# Minibinder variants against a bacterial CinA family protein

Target, a bacterial CinA family protein: MQDLLPRAERISRLLKQRGDTIVVAESSTGGLVSAALLAMPGASAYFLGGAIVYTQTARKVLIDLADISALGLLAATEPYARLLAQTARERFASTWALAESGATGPMGNRYGDAPGHCCLAVTGPVERALTLETGDRDRVANMRVFSAAALDLLAQALSS

Starting minibinder: MESNEEKLRRILEEAVESGDFELKDLDDDAPYMDFAEYAEKRGAPAGKGFNILFWKVFKEIKNQ

Folding the sequences together gives this model.
């Protein structure tokens, strides 16, 4: 958590300067990205909300996203992360959305991705996606690394 | 010697019989990963290729 705060502080300044809003849709990061953004003073100016979309139930109930297999998509891919971000952005009518979908470990996912695999997407005025492989099976360490990478990707999009 | 496939089959059958897992739930990301961890602790092979072996065994048991 402590290593996320400098990243969130920079992002909060950029969002406030632009007058922009953001929604976050997380999966394996468990809310760490949202918590970092929310921890900044005056976060209500930009932070509209966050969802932890970890299970099929959460996907349906929280963001009303239909069966992704019918769309030809798999979780923990860049196309899925982009869809998750876009869906959240549309539902919240935010300027930006940031989405995360990955496998923190200790085991890989049902698609054959190794533990430490993460896909990230930013949608808004600038579109970005990233796939990251930590090579680590430590669940909590990966949650932190994925969250830092998500905030870094967002900062890059805000600064481009 | 028990093959990796035979071992995984035994572990999955025992997990379902005990009620620790439901077969119908394992076709979902989070329950799958929970089962994979459960199986590793009981000596199932870990690492690359586990998902392929799991789906083979899962389909065979499901179709019984």
């Amino acid at each position: 958590m402590q290593d996320l705060l400098p990243r969130a502080e920079r992002i909060s300044r950029l969002l406030k300067q632009r007058g922009d809003t953001i929604v976050v849709a997380e999966s394996s990061t468990g809310g760490l990205v949202s918590a970092a953004l929310l921890a900044m003073p005056g976060a209500s100016a930009y932070f509209l909300g966050g969802a932890i979309v970890y299970t099929q139930t959460a996907r349906k109930v929280l963001i009303d996203l239909a069966d992704i297999s019918a769309l030809g998509l798999l979780a923990a891919t860049e196309p899925y992360a982009r869809l998750l971000a876009q869906t959240a952005r549309e539902r919240f009518a935010s300027t930006w959305a940031l989405a995360e979908s990955g496998a923190t470990g200790p085991m890989g996912n049902r698609y054959g991705d190794a533990p430490g695999h993460c896909c990230l997407a930013v949608t808004g005025p600038v579109e970005r996606a990233l796939t990251l492989e930590t090579g680590d099976r430590d669940r909590v360490a990966n949650m932190r690394v994925f969250s830092a990478a998500a905030l870094d990707l967002l900062a890059q999009a805000l600064s481009s | 010697m028990e093959s990796n496939e035979e071992k995984l089959r035994r572990i999955l059958e025992e997990a379902v019989e005990s009620g620790d897992f439901e077969l119908k739930d394992l076709d979902d990301d989070a329950p799958y990963m929970d089962f994979a961890e459960y199986a590793e602790k009981r000596g199932a092979p870990a690492g690359k290729g586990f998902n392929i072996l799991f789906w083979k065994v899962f389909k065979e048991i499901k179709n019984q």

All structures and outcomes were computed rather than measured, with each effect judged by comparing predicted interfaces.

## 1. p.Trp55Asp

Predicted affinity following p.Trp55Asp turned out higher than that of the starting design. In the binder's third helix, Trp55 had rested against target Arg110 and hydrogen-bonded to its backbone. The aspartate formed a salt bridge with that arginine instead.

Binder Asp29 gave up its own salt bridge to Arg110 and its hydrogen bond to target Tyr111, and now bonded to the Arg110 backbone and lay against target Asn109. The backbone of binder Leu26 also gained a hydrogen bond to Arg110, while binder Asn51 lost touch with target Gly112. The benefit probably came from this rearranged polar network around the positively charged arginine. The candidate became the working design.

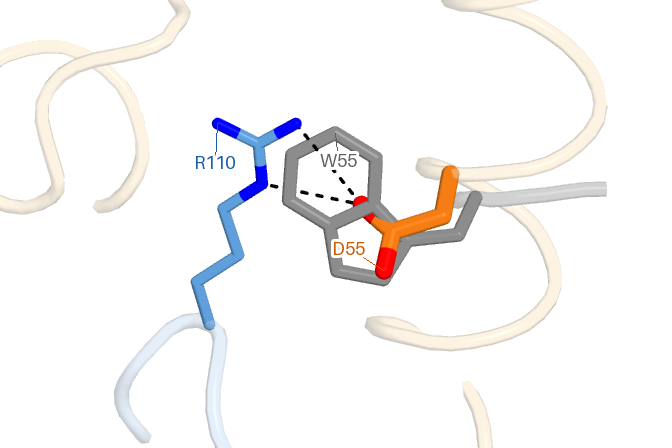
Close-up of p.Trp55Asp, with the old side chain in gray, the new one in orange and target Arg110 in blue. Here and below, any dashes link polar atoms that lie close in one sampled model; the text counts only contacts that most of the models share.

## 2. p.Ala30Leu

The mutation p.Ala30Leu was likely a large setback. Ala30, in the binder's second helix, had sat against target Tyr54, and with leucine there the binder could not be placed reliably. A plausible reading was that the space beside the tyrosine fitted a methyl group but not a longer, branched chain. Alanine was kept.

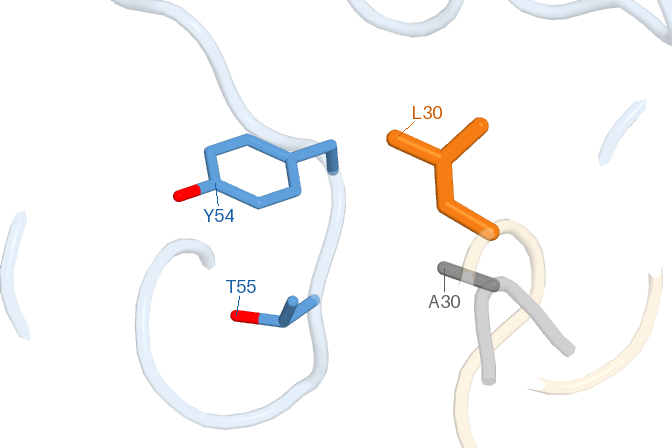
The site of p.Ala30Leu, with target Tyr54 and Thr55.

## 3. p.Glu40Tyr

In terms of predicted binding, p.Glu40Tyr was neither a gain nor a loss relative to the working design. From the second helix, binder Glu40 had touched target Met107 and formed a salt bridge with target Arg137. Tyrosine kept only the methionine contact. Either the salt bridge contributed little, or the ring's packing made up for it. The mutation was not carried forward.

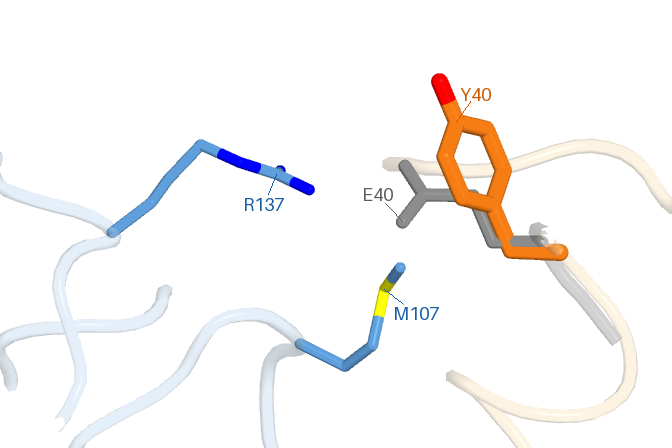
View of p.Glu40Tyr with target Met107 and Arg137.

## 4. p.Ala36Trp

The next candidate carried p.Ala36Trp and was predicted to bind far more loosely than the working design. Binder Ala36, in the second helix, had lain against target Met107. The tryptophan variant gave no trustworthy complex, so its contacts could not be read. Its large indole ring probably kept the helix from approaching the methionine, and the candidate was dropped.

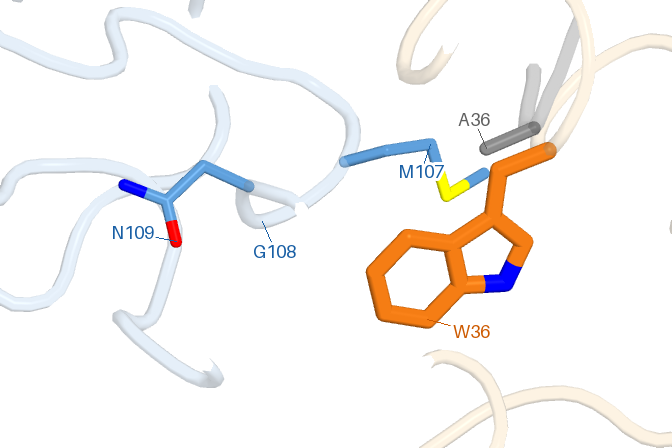
Close-up of p.Ala36Trp with target Met107, Gly108 and Asn109.

## 5. p.Asn51Asp

Computed affinity following p.Asn51Asp turned out lower. In the third helix, binder Asn51 had leaned on target Arg110 and hydrogen-bonded to its backbone. Aspartate, which lacks the amide's hydrogen donor, kept the packing without the bond. Binder Asp29 also shifted, bonding to target Tyr111 while losing Asn109 and the Arg110 backbone.

These changes did not necessarily cause the decline. The cost may instead have come from placing a negative charge near the target's backbone and the binder's own Asp55. Asparagine stayed.

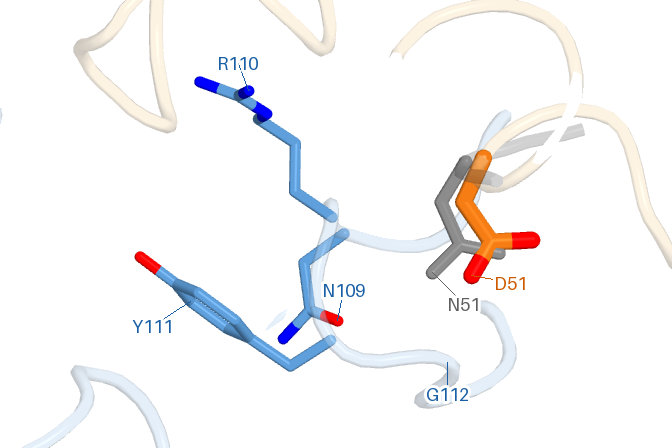
The site of p.Asn51Asp, with target Asn109, Arg110, Tyr111 and Gly112.

## 6. p.Asp28Tyr

The mutation p.Asp28Tyr was likely a setback. Binder Asp28, in the loop before the second helix, had contacted target Thr55 and Gln56 and hydrogen-bonded to the Gln56 backbone. Tyrosine retained only the packing against Gln56.

Its neighbors were disturbed too. The backbone of binder Asp27 lost its bond to Gln56, and binder Asp29 traded target Asn109 and the Arg110 backbone for a bond to Tyr111. The bulky ring seemed to unsettle a closely fitted loop, and it was not retained.

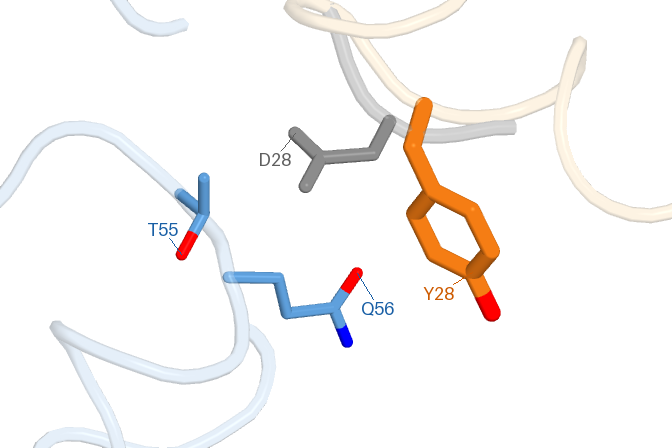
View of p.Asp28Tyr with target Thr55 and Gln56.

## 7. p.Ala36Leu

In terms of modelled binding, p.Ala36Leu was a long step backward from the working design. Where alanine had fitted against target Met107, leucine left the binder without a dependable position on the target. Leucine is much smaller than tryptophan and ordinarily pairs well with methionine, so lack of room looked the likelier problem than unsuitable chemistry. The working design was unchanged.

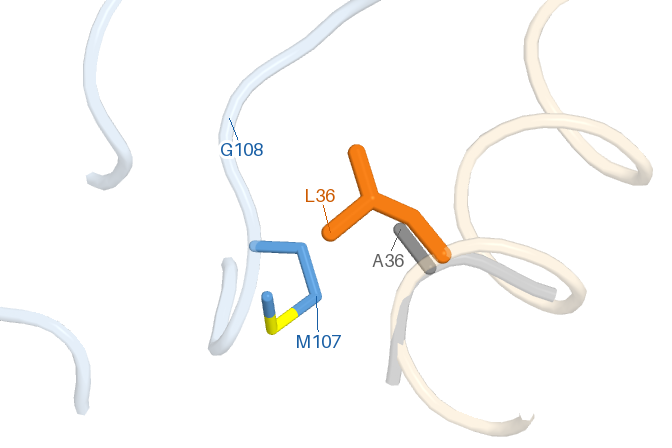
Close-up of p.Ala36Leu with target Met107 and Gly108.

## 8. p.Met33His

With p.Met33His under evaluation, the resulting candidate was predicted to be a looser binder than the working design. Binder Met33, in the second helix, had lain across target Gly108 and Asn109. Histidine instead touched target Gly105 and hydrogen-bonded to the backbones of Gly105 and Met107. Binder Phe50 gained contact with target Met107, while binder Asp29 lost contact with target Asn109.

The new hydrogen bonds apparently did not repay the lost packing, perhaps because polar groups must shed water before they can pair. Methionine was kept.

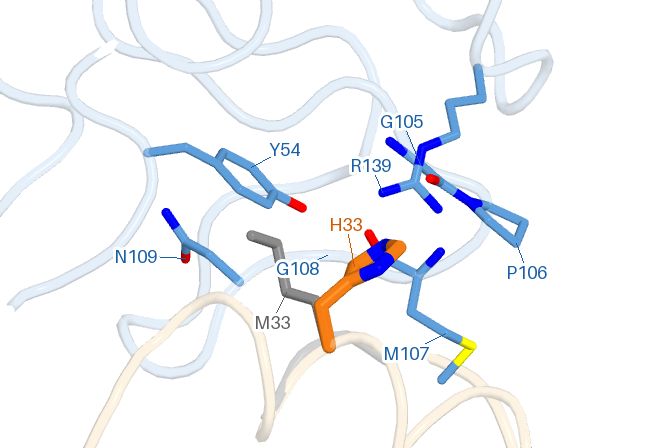
The site of p.Met33His, with target residues including Gly105, Met107, Gly108 and Asn109.

## 9. p.Ala36Gly

Predicted affinity following p.Ala36Gly turned out essentially unchanged. Without alanine's methyl group, the position only grazed target Met107. Binder Glu40 also lost contact with that methionine, while binder Ala46 settled against it. Alongside the leucine and tryptophan results, this suggested that being small mattered more at position 36 than the methyl contact did. The working design kept alanine.

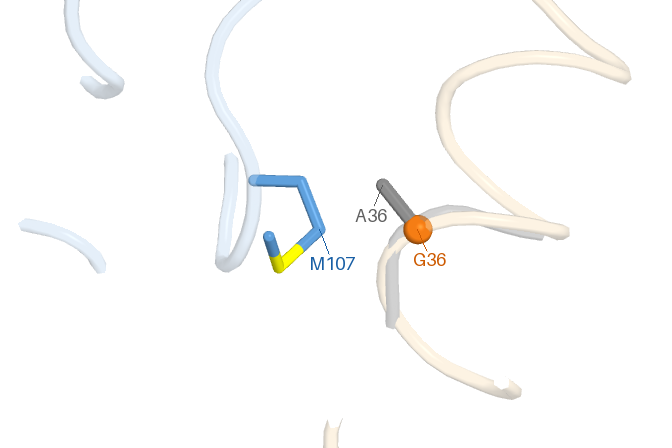
View of p.Ala36Gly with target Met107.

## 10. p.Tyr32Asp

The mutation p.Tyr32Asp was likely a severe setback. Binder Tyr32, in the second helix, had pressed against target Asn109 and Arg110, and no credible bound arrangement emerged with aspartate. Although an acid can pair with arginine, this short side chain probably could not replace the broad surface of the ring. The candidate was set aside.

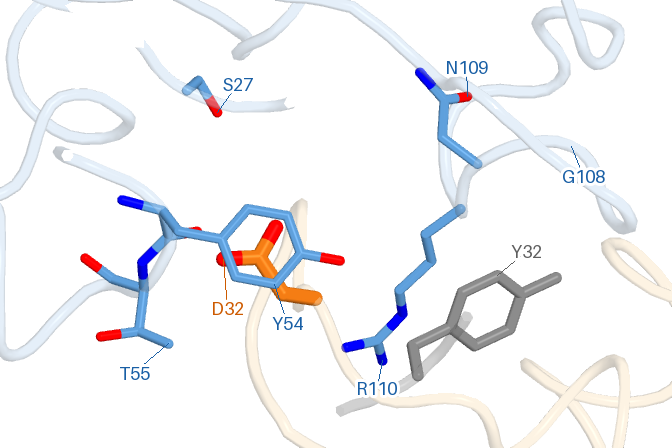
The p.Tyr32Asp variant laid onto the earlier design's pose, with target residues including Tyr54, Asn109 and Arg110.

## 11. p.Asn51Ile

In terms of expected binding, p.Asn51Ile was about level with the working design. Isoleucine stayed against target Arg110 but could not make asparagine's hydrogen bond to the backbone. Binder Asp29 shifted as it had in candidate 5, binder Phe58 lost contact with Arg110, and binder Glu37 gained contact with target Met107.

Isoleucine and aspartate both forfeited the hydrogen bond, yet only aspartate fared worse, which pointed to charge as the trouble at position 51. Isoleucine was not adopted.

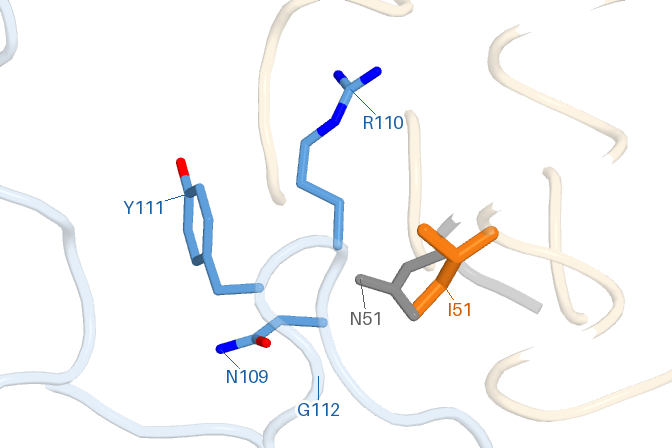
Close-up of p.Asn51Ile with target Asn109, Arg110, Tyr111 and Gly112.

## 12. p.Ala46Thr

The candidate bearing p.Ala46Thr was predicted to be a tighter binder than the working design. Binder Ala46, in the loop between the second and third helices, had scarcely reached target Met107. Threonine packed against it, with no contact changes elsewhere. Its slightly larger, branched side chain probably closed a gap beside the nonpolar methionine. The mutation joined p.Trp55Asp in the working design.

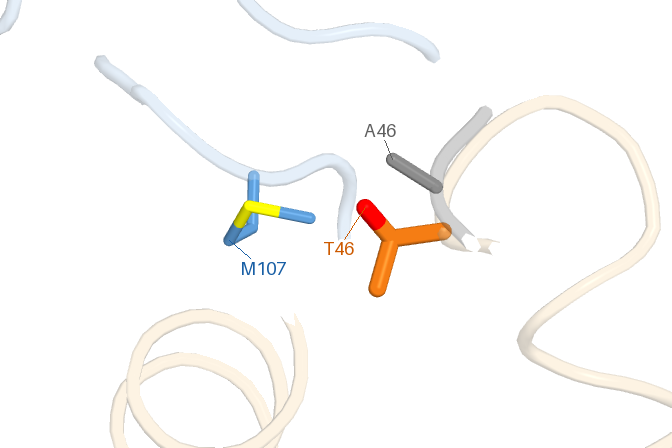
The site of p.Ala46Thr, with target Met107.

## 13. p.Tyr32Glu

Modelled affinity following p.Tyr32Glu turned out far lower. Once the tyrosine lying against target Asn109 and Arg110 was replaced, the binder's placement again became uncertain. Glutamate reaches farther than aspartate, so extra length was evidently no remedy. Both variants removed the ring and added a charge beside an already acidic stretch of the binder, and those possible causes could not be separated. Tyrosine stayed.

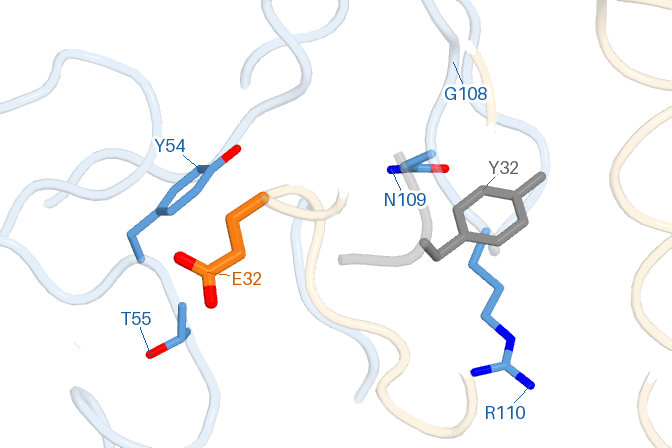
The p.Tyr32Glu variant laid onto the earlier design's pose, with target residues including Gly108, Asn109 and Arg110.

## 14. p.Ala36Leu

Tried on the working design that now included Thr46, p.Ala36Leu was again likely a major setback. Alanine had still been in contact with target Met107, and leucine once more yielded no reliable complex. The threonine beside that same methionine had apparently done nothing to ease the size limit at position 36. The candidate was discarded.

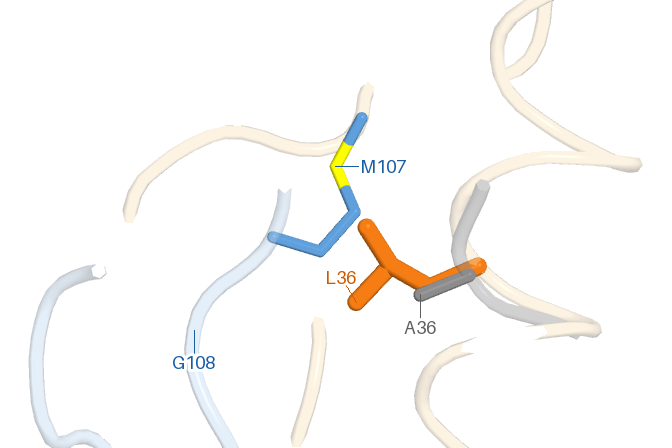
View of p.Ala36Leu with target Met107 and Gly108.

## 15. p.Asp28Tyr

In terms of predicted binding, p.Asp28Tyr was a step backward from the updated working design as well. Tyrosine touched target Gln56 but lost aspartate's contact with Thr55 and its bond to the Gln56 backbone. Binder Asp27 again lost its backbone bond to Gln56, and binder Asp29 its contact with target Asn109.

This time Asp29 kept its bond to the target's Arg110 backbone, so the recurring losses around Thr55, Gln56 and Asn109 seemed the better explanation. Aspartate was retained.

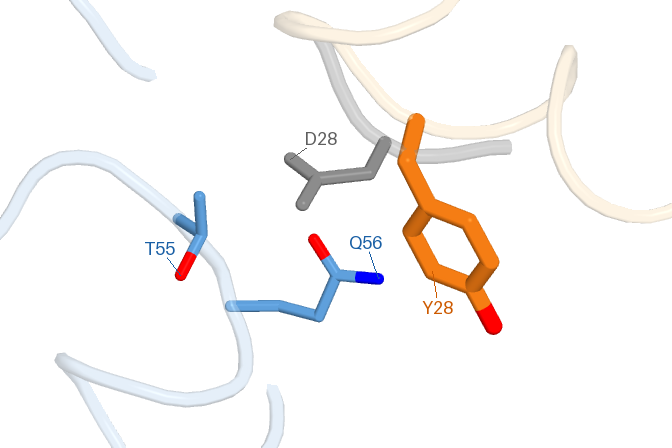
Close-up of p.Asp28Tyr with target Thr55 and Gln56.

## 16. p.Glu37Tyr

When p.Glu37Tyr was evaluated, the candidate was computed to bind more tightly than the working design. Binder Glu37, in the second helix, had touched target Pro106 and formed a salt bridge with target Arg139. Tyrosine gave up the charge pair and lay against both Pro106 and Met107.

Aromatic rings pack well against proline and methionine, and covering this nonpolar patch was probably worth more than the salt bridge. The mutation was carried into the working design.

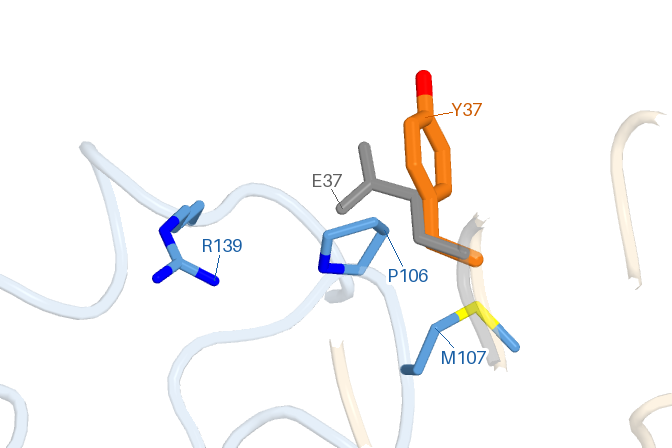
The site of p.Glu37Tyr, with target Pro106, Met107 and Arg139.

## 17. p.Pro31Phe

Predicted affinity following p.Pro31Phe turned out higher. Binder Pro31, early in the second helix, had made no consistent contact with the target, and phenylalanine only brushed target Thr55. So faint a contact did not explain the gain, although replacing proline may have subtly altered the local backbone. The mutation was kept.

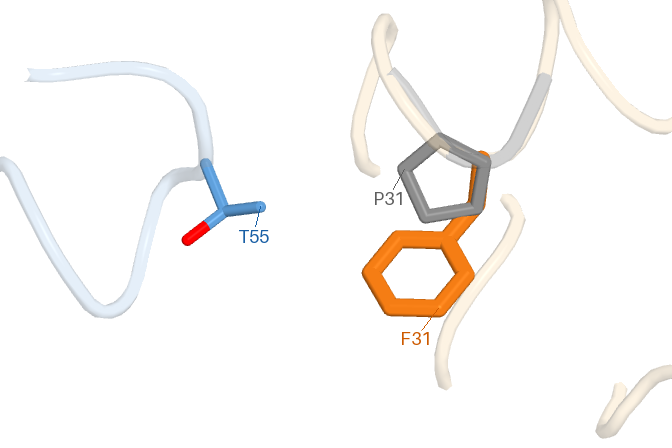
View of p.Pro31Phe with target Thr55.

## The resulting design and the target's preferences

The best design overall was candidate 17, carrying p.Pro31Phe + p.Glu37Tyr + p.Ala46Thr + p.Trp55Asp. It was predicted to bind far better than the starting design, and its interface was modelled with confidence.

Final sequence: MESNEEKLRRILEEAVESGDFELKDLDDDAFYMDFAYYAEKRGAPTGKGFNILFDKVFKEIKNQ

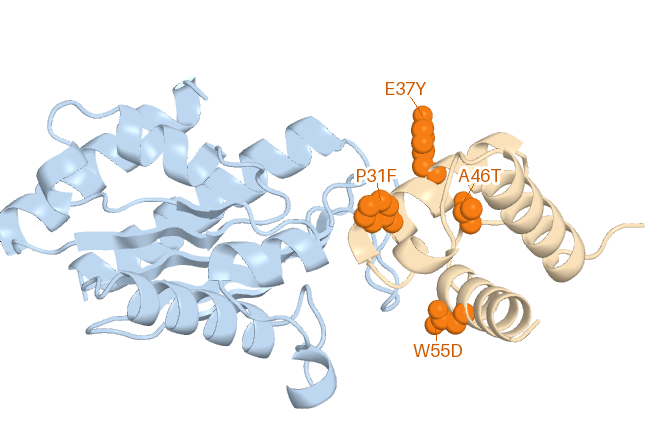
The whole final complex, with the target in pale blue, the binder in pale orange and the side chains that differ from the start as orange spheres.

The predictions favored a binder that matched the changing chemistry of the target loop from Pro106 to Tyr111. Around target Arg110, that meant aspartate at binder position 55, a salt bridge from Asp27, hydrogen bonds from Asp29 and the Leu26 backbone, and aromatic packing from Tyr32 and Phe58. Acids were not welcome everywhere near the arginine: they were strongly disfavored at position 32, and aspartate also hurt at 51, where neutral asparagine and isoleucine did about equally well.

Around target Pro106 and Met107, the predictions favored packing, with tyrosine at binder position 37 and threonine at 46. Position 40 accepted either glutamate or tyrosine. At position 33, methionine lying across target Gly108 and Asn109 was preferred to a hydrogen-bonding histidine.

Elsewhere they favored avoiding bulk where the fit appeared close. That meant alanine or glycine at binder position 36, alanine over leucine at 30 against target Tyr54, and aspartate over tyrosine at 28 against target Thr55 and Gln56. At position 31, which hardly met the target, they favored phenylalanine over proline for reasons the contacts left open.